# A minibinder on the strand edge of archaeal Spt4

The binder covers a surface of the archaeal transcription elongation factor Spt4 made up of an exposed β-strand, the loops at either end of it, and a neighboring helix. Hydrophobic side chains occupy the middle of this surface, and charged ones border it.

Target sequence: MNMGKACRQCRYVLESGDKCPVCGSTAFTTFWRGYVIIIDPEKSDIAKKMGITSRGKYALRLSR

Starting binder, 89 residues: DNLSNLRLEVEGGNLIFPFIHKNAIVNIEIDPDDSEDEVAAALRQFSILSGIPFSKKKLKKLTDKVLALLQQEEPTAAEAQEIRDFALQ

The two are predicted to dock like this:
């Protein structure tokens, strides 16, 4: 079960609210699969590979 | 690095590849409804994020193994373990 909605622009996952705190987009989907949680983006090879600069949870795939 | 603790889990008909790697927690999910191309893409994503290189041949074999497992009503732990072991070779 996927908790929250993913930003269609940057894939940041949030539980509530109308605006992505990372990119400012208002376009979301609840249909996403897989995730990554970035604890410290400056020390994370995965964050660098994905172009993620802010800590948080990001969807890996948007299915709709 | 914590790839030795990688698990391949079957949950609600999905295959889940949870792992922890260098200040990130990753959970790659493959659904039984995924096409061959979608399964291959998810496995390529696993290769990239984990740092385990997959040749074209290995990726093809993994994709076929995952597709076969997803078609089973009750996949066994031994079948999931075989796929995990092959991925980590």
């Amino acid at each position: 079960m996927n908790m929250g909605k993913a930003c269609r622009q940057c894939r940041y996952v949030l539980e509530s609210g109308d605006k992505c705190p990372v990119c400012g987009s208002t376009a979301f989907t609840t249909f996403w699969r897989g995730y990554v949680i970035i604890i410290d983006p400056e020390k994370s090879d995965i964050a660098k590979k994905m172009g993620i600069t802010s800590r948080g949870k990001y969807a890996l795939r948007l299915s709709r | 690095d914590n790839l030795s603790n990688l698990r391949l889990e079957v949950e609600g008909g999905n295959l889940i590849f949870p792992f922890i790697h260098k200040n990130a927690i990753v959970n790659i999910e493959i659904d039984p409804d995924d096409s061959e191309d979608e399964v291959a893409a998810a496995l390529r994503q696993f290769s990239i994020l984990s740092g385990i290189p997959f040749s074209k041949k290995k990726l093809k074999k993994l994709t076929d193994k995952v597709l076969a497992l997803l078609q089973q009503e009750e996949p066994t732990a031994a079948e999931a373990q075989e796929i995990r072991d092959f991925a980590l070779q």

In the starting design, the binder's third strand pairs with Spt4 Y35 and I37, while its first helix meets Spt4 I46, K49, M50 and L60. Every structure and binding outcome described here is computed rather than measured. Each candidate derives from the best design so far, called the parent sequence.

## The paired strand and its neighbors

The modelled interface after N23E is plausibly as stable as before. This binder loop residue keeps its backbone hydrogen bond with Spt4 I39, and the glutamate adds packing against Spt4 K43 and S44, without evident benefit. The mutation is not retained.

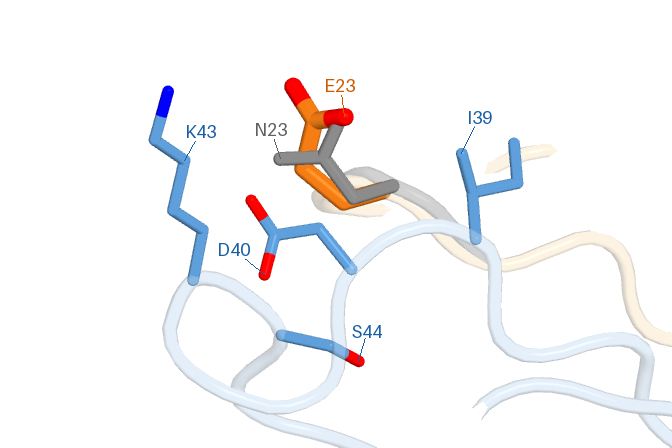
N23E is shown near Spt4 I39, D40, K43 and S44, with the old side chain gray, the new one orange and target residues blue. Throughout, dashed lines are the polar contacts of just the one model drawn; only those that persist from model to model count as bonds in the text.

Predicted binding, given N23K, stays level, and the parent sequence stands. Lysine preserves the same bond to Spt4 I39. Since opposite charges fare alike, this position appears to contribute mainly through its backbone.

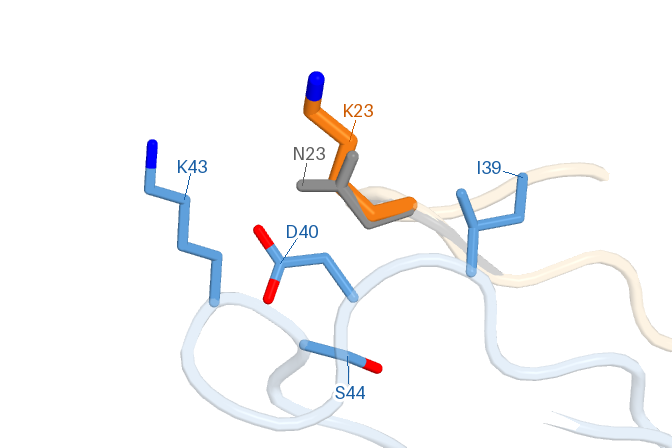
N23K is shown near Spt4 I39, D40, K43 and S44.

With A24L+I25M+G51Y in place, predicted binding falls, and the set is dropped. In the parent sequence, strand residue A24 rests on Spt4 I46, I25 pairs with the backbone of Spt4 I37, and loop residue G51 grazes Spt4 K49. The candidate cannot be placed reliably on the target. Leucine may crowd the space that alanine fits, but the three effects are not separable.

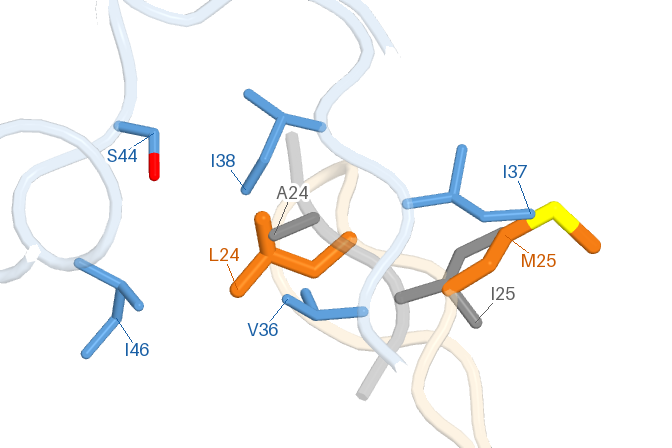
A24L+I25M is shown with Spt4 V36, I37, I38, S44 and I46.

The N27S variant should bind about as well as the parent sequence, which is kept. Serine retains the strand's backbone pairing and packing with Spt4 Y35 but loses asparagine's additional hydrogen bond to it, while binder E29 gains contact with Spt4 R33. That additional bond seems dispensable.

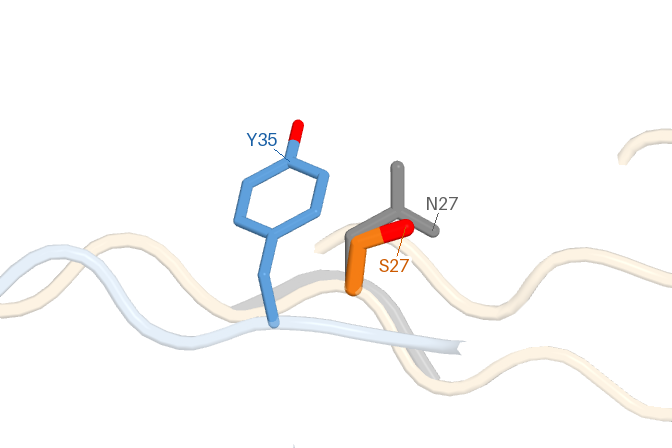
N27S is shown beside Spt4 Y35.

## The binder helix and the adjoining strand

For I30R+E38F+L49P, the prediction is a large loss in affinity, and none is retained. Strand residue I30 and helix residue E38 originally only brush Spt4 R61, whereas L49 lies against Spt4 I46 and M50. No dependable binding mode emerges. Proline could both distort the helix and remove hydrophobic packing, although the other mutations may share the blame.

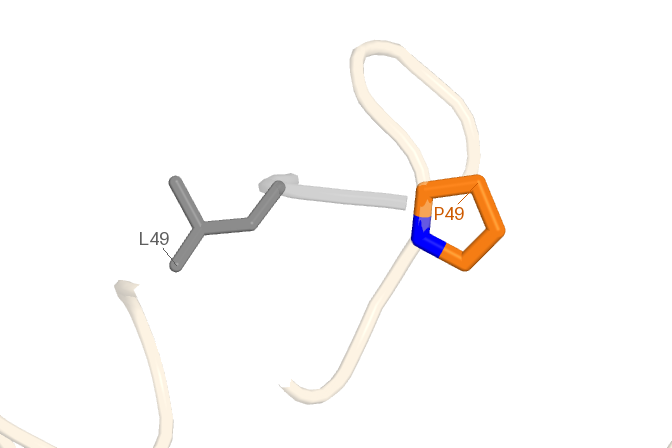
L49P is shown with the old binder laid onto the new pose and no target residue close enough to draw.

If I28Y is made, binding is predicted to be poorer, so isoleucine stays. This strand residue lightly touches Spt4 L60, and with tyrosine the arrangement of the complex becomes uncertain. So slight a contact explains little, though a larger, more polar side chain may fit badly there.

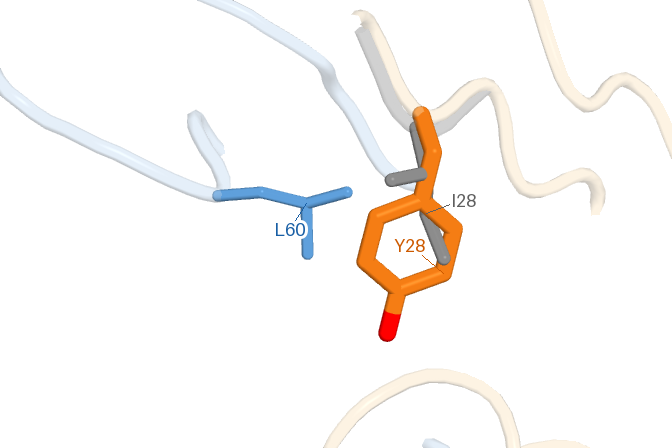
I28Y is shown beside Spt4 L60.

After Q45F, the modelled interface is plausibly no more or less stable. Glutamine on the binder helix packs against Spt4 L60; phenylalanine hardly reaches it, and binder I28 takes up contact instead. The two changes may offset each other, and glutamine is kept.

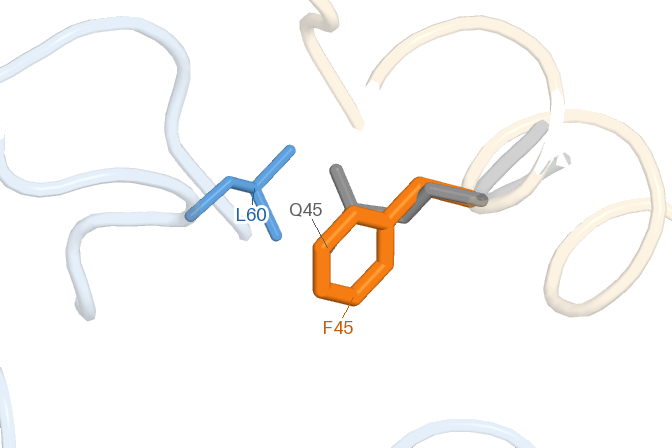
Q45F is shown beside Spt4 L60.

## The start of the target helix

Given H21E, predicted binding rises, and this candidate becomes the parent sequence. Both residues, on the binder's second strand, lie against Spt4 I46. Binder V26 gains contact with I46 too, while the K22 salt bridge to Spt4 D45 disappears, as do hydrogen bonds from N27 to Spt4 Y35 and from E29 to Spt4 R61. These contacts do not readily explain the gain. A negative charge may suit the nearby amino-terminal end of the target helix.

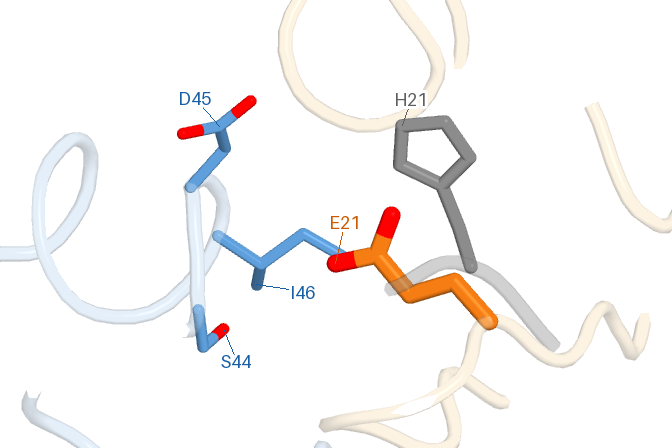
H21E is shown with Spt4 S44, D45 and I46.

With L3I+E21D+N23G in place, predicted binding rises sharply, and all three are carried forward. Where glutamate only packs against Spt4 I46, the shorter aspartate also hydrogen-bonds to Spt4 S44 and the backbone of D45 and I46. This resembles helix capping, in which a carboxylate satisfies the free amide groups of a helix's first turn.

G23 keeps the parent sequence's backbone bonds with Spt4 I39 and D40 but sheds asparagine's other contacts with D40, K43 and S44. Binder loop position 3 has no persistent target contact in either form. Elsewhere, binder I25 gains packing with Spt4 I39, and E29 and Q45 gain hydrogen bonds to Spt4 R61 and L60, respectively. Capping is an attractive explanation, but this candidate does not isolate it.

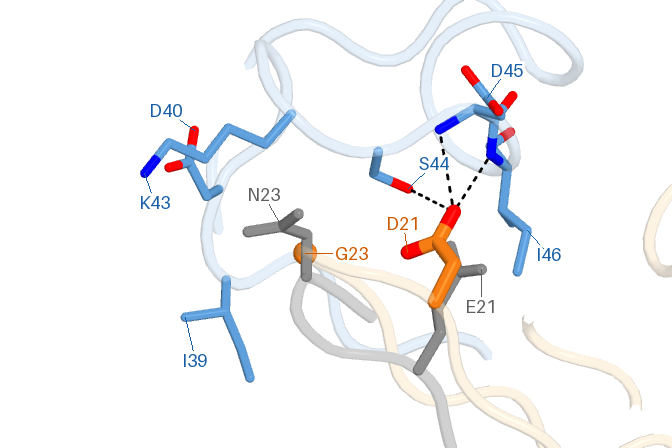
E21D+N23G is shown with Spt4 I39, D40, K43, S44, D45 and I46.

## The third strand and the target arginines

The I30D variant is expected to bind far less tightly than the parent sequence and is discarded. Isoleucine only skims Spt4 R61, yet aspartate leaves the binder without a trustworthy placement, despite complementing arginine's charge. I30 may instead support the binder's own fold, since isoleucine favors strands and burial much more than aspartate does.

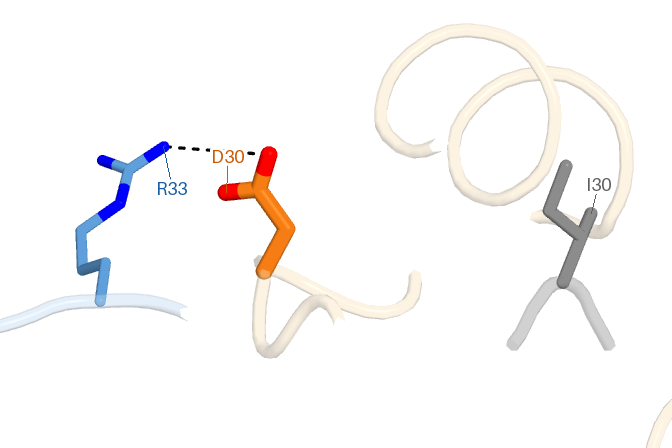
I30D is shown near Spt4 R33, with the old binder laid onto the new pose.

V26Y+I28F reads as a large loss in predicted affinity and is also discarded. In the parent strand, V26 fits against Spt4 V36 and I46, and I28 against Spt4 L60. The aromatic pair yields no well-defined complex. The rings are probably too bulky for this hydrophobic patch, though either could be responsible.

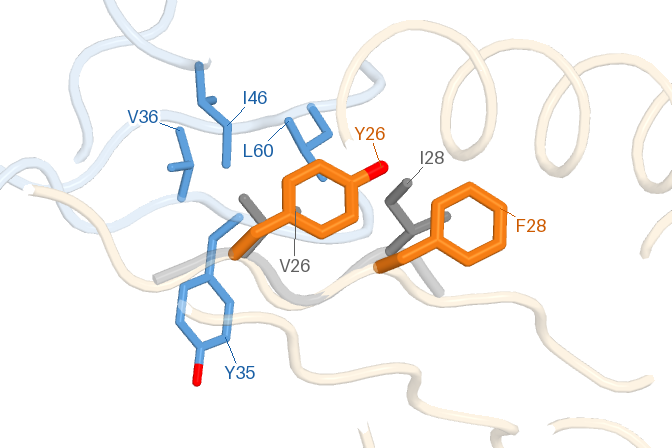
V26Y+I28F is shown with Spt4 Y35, V36, I46 and L60.

If K22N+D31H is made, binding is predicted to be better, and both loop mutations enter the parent sequence. N22 touches Spt4 K43 less than lysine does, possibly easing repulsion between positive charges. H31 still lies against Spt4 R33, with a hydrogen bond replacing the salt bridge, and binder D33 now pairs with that arginine. Binder E29 and A42 also gain packing with Spt4 G34 and R61, respectively. Neither mutation can be credited alone.

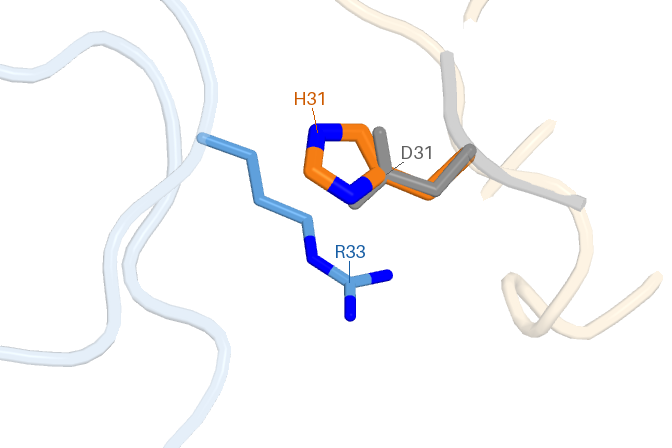
D31H is shown beside Spt4 R33.

The modelled interface after N27W is plausibly less stable, so asparagine remains. Both residues pair with the backbone of Spt4 Y35 and pack against it, leaving the loss unexplained by the contacts.

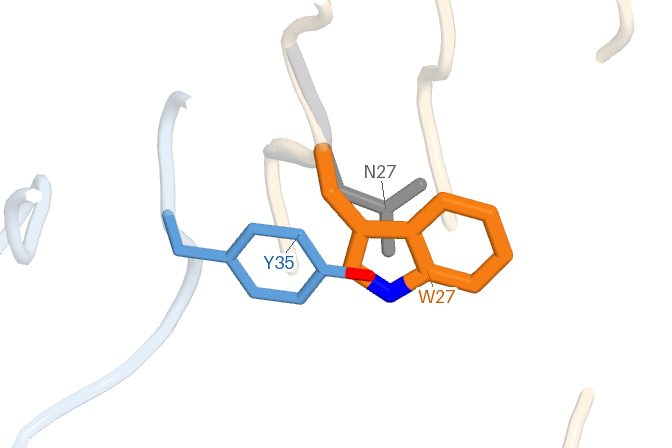
N27W is shown beside Spt4 Y35.

Computed binding, given D34E, stays level, and aspartate is kept. Either acid in this binder loop forms salt bridges with Spt4 R33 and R61, and glutamate adds packing against R33. Charge appears to matter more here than length.

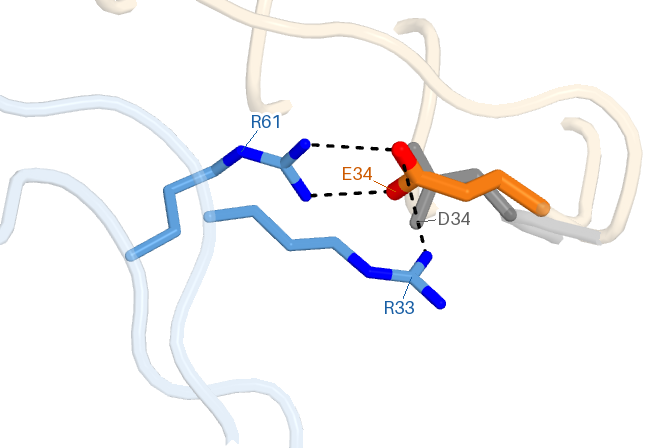
D34E is shown with Spt4 R33 and R61.

## The binder's second and third strands

With A24W in place, predicted binding falls steeply, and the mutation is rejected. Alanine sits against Spt4 I46, whereas the tryptophan candidate cannot be positioned with confidence. Together with the earlier set containing A24L, this suggests little room beside the paired strands.

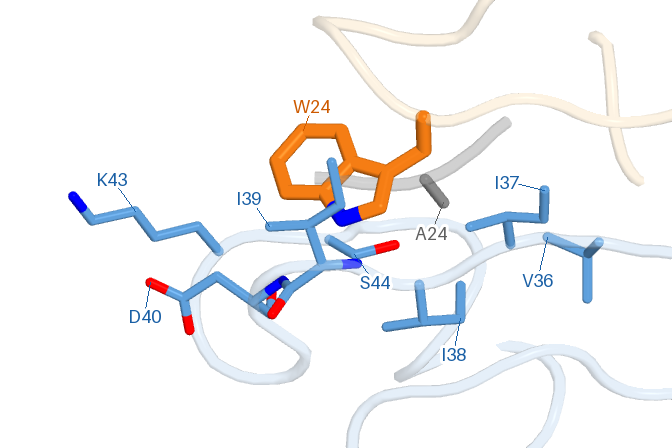
A24W is shown with Spt4 V36 through D40, K43 and S44.

The P18K variant is predicted to bind more tightly than the parent sequence, and replaces it. Neither residue makes lasting contact with the target, and binder A42 loses its packing with Spt4 R61, so the contacts offer no explanation. Removing proline restores a backbone amide and may regularize the second strand, which carries D21.

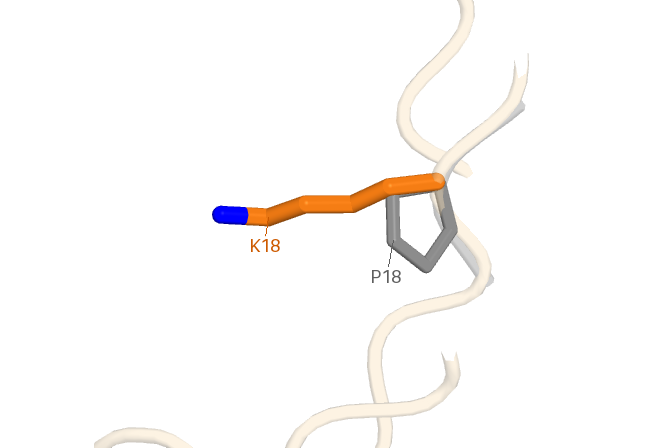
P18K is shown with no target residue close enough to draw.

For D21F, the predictions point to a loss in affinity, and aspartate stays. Phenylalanine still meets Spt4 I46 but loses the hydrogen bonds to S44 and the helix backbone. Packing of binder F19 with Spt4 I46 and of N22 with Spt4 K43 also disappears, as does a like-charge approach of binder D1 to Spt4 D45. This single mutation supports the capping interpretation.

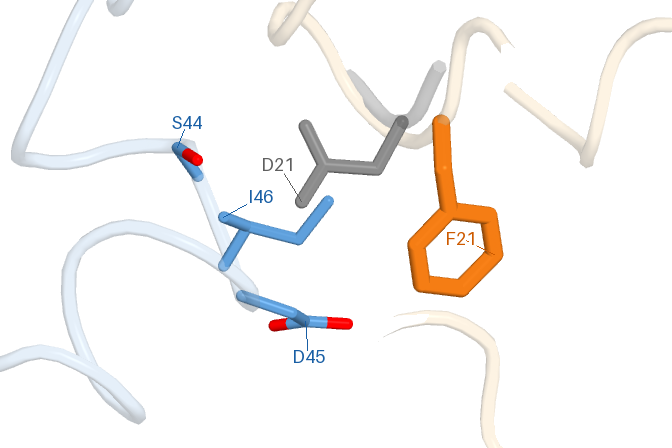
D21F is shown with Spt4 S44, D45 and I46.

If N27Y is made, binding is expected to be comparable, and the parent sequence is unchanged. Tyrosine maintains backbone pairing and packing with Spt4 Y35, losing only the additional hydrogen bond that asparagine makes in this parent. An aromatic ring as such therefore seems insufficient to explain the tryptophan result.

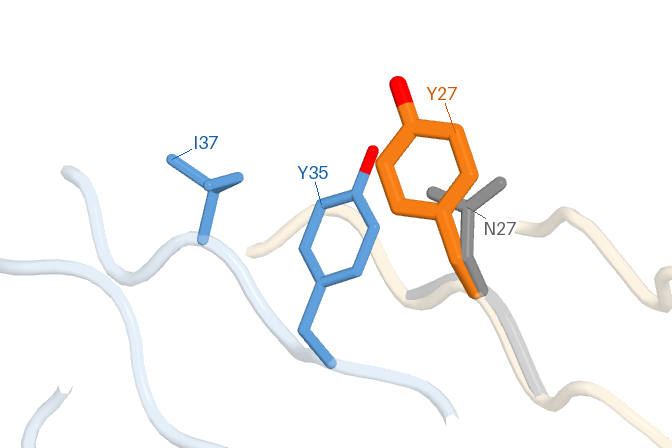
N27Y is shown with Spt4 Y35 and I37.

## The whole interface

The best design carries L3I+P18K+H21D+K22N+N23G+D31H. Its interface is modelled with confidence, and it is predicted to bind far better than the starting design.

Final sequence: DNISNLRLEVEGGNLIFKFIDNGAIVNIEIHPDDSEDEVAAALRQFSILSGIPFSKKKLKKLTDKVLALLQQEEPTAAEAQEIRDFALQ

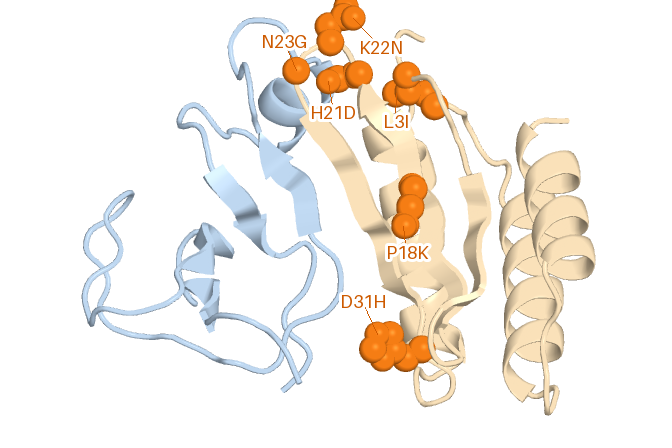
The final complex is shown with Spt4 pale blue, the binder pale orange, and side chains that differ from the start as orange spheres.

The predictions favor a binder whose backbone, at positions 23, 25 and 27, pairs with Spt4 Y35, I37, I39 and D40. Position 27 accepts asparagine, serine or tyrosine, though tryptophan fares worse. Compact hydrophobic residues at binder positions 24, 26 and 28 suit Spt4 V36, I46 and L60, while binder L49 covers Spt4 M50. At one end of the site, the predictions favor aspartate at position 21, apparently capping the target helix, with glycine at 23 alongside it in the best design. At the other, they favor acids at binder positions 33 and 34 facing Spt4 R33, with 34 also reaching R61.

They disfavor aromatic residues at binder positions 21, 24 and 28, and aspartate in place of I30. Tyrosine at 26 and proline at 49 are suspect, although each appears only in combination. Away from the contact surface, lysine is favored over proline at 18, which suggests that the strands supporting the interface also deserve attention.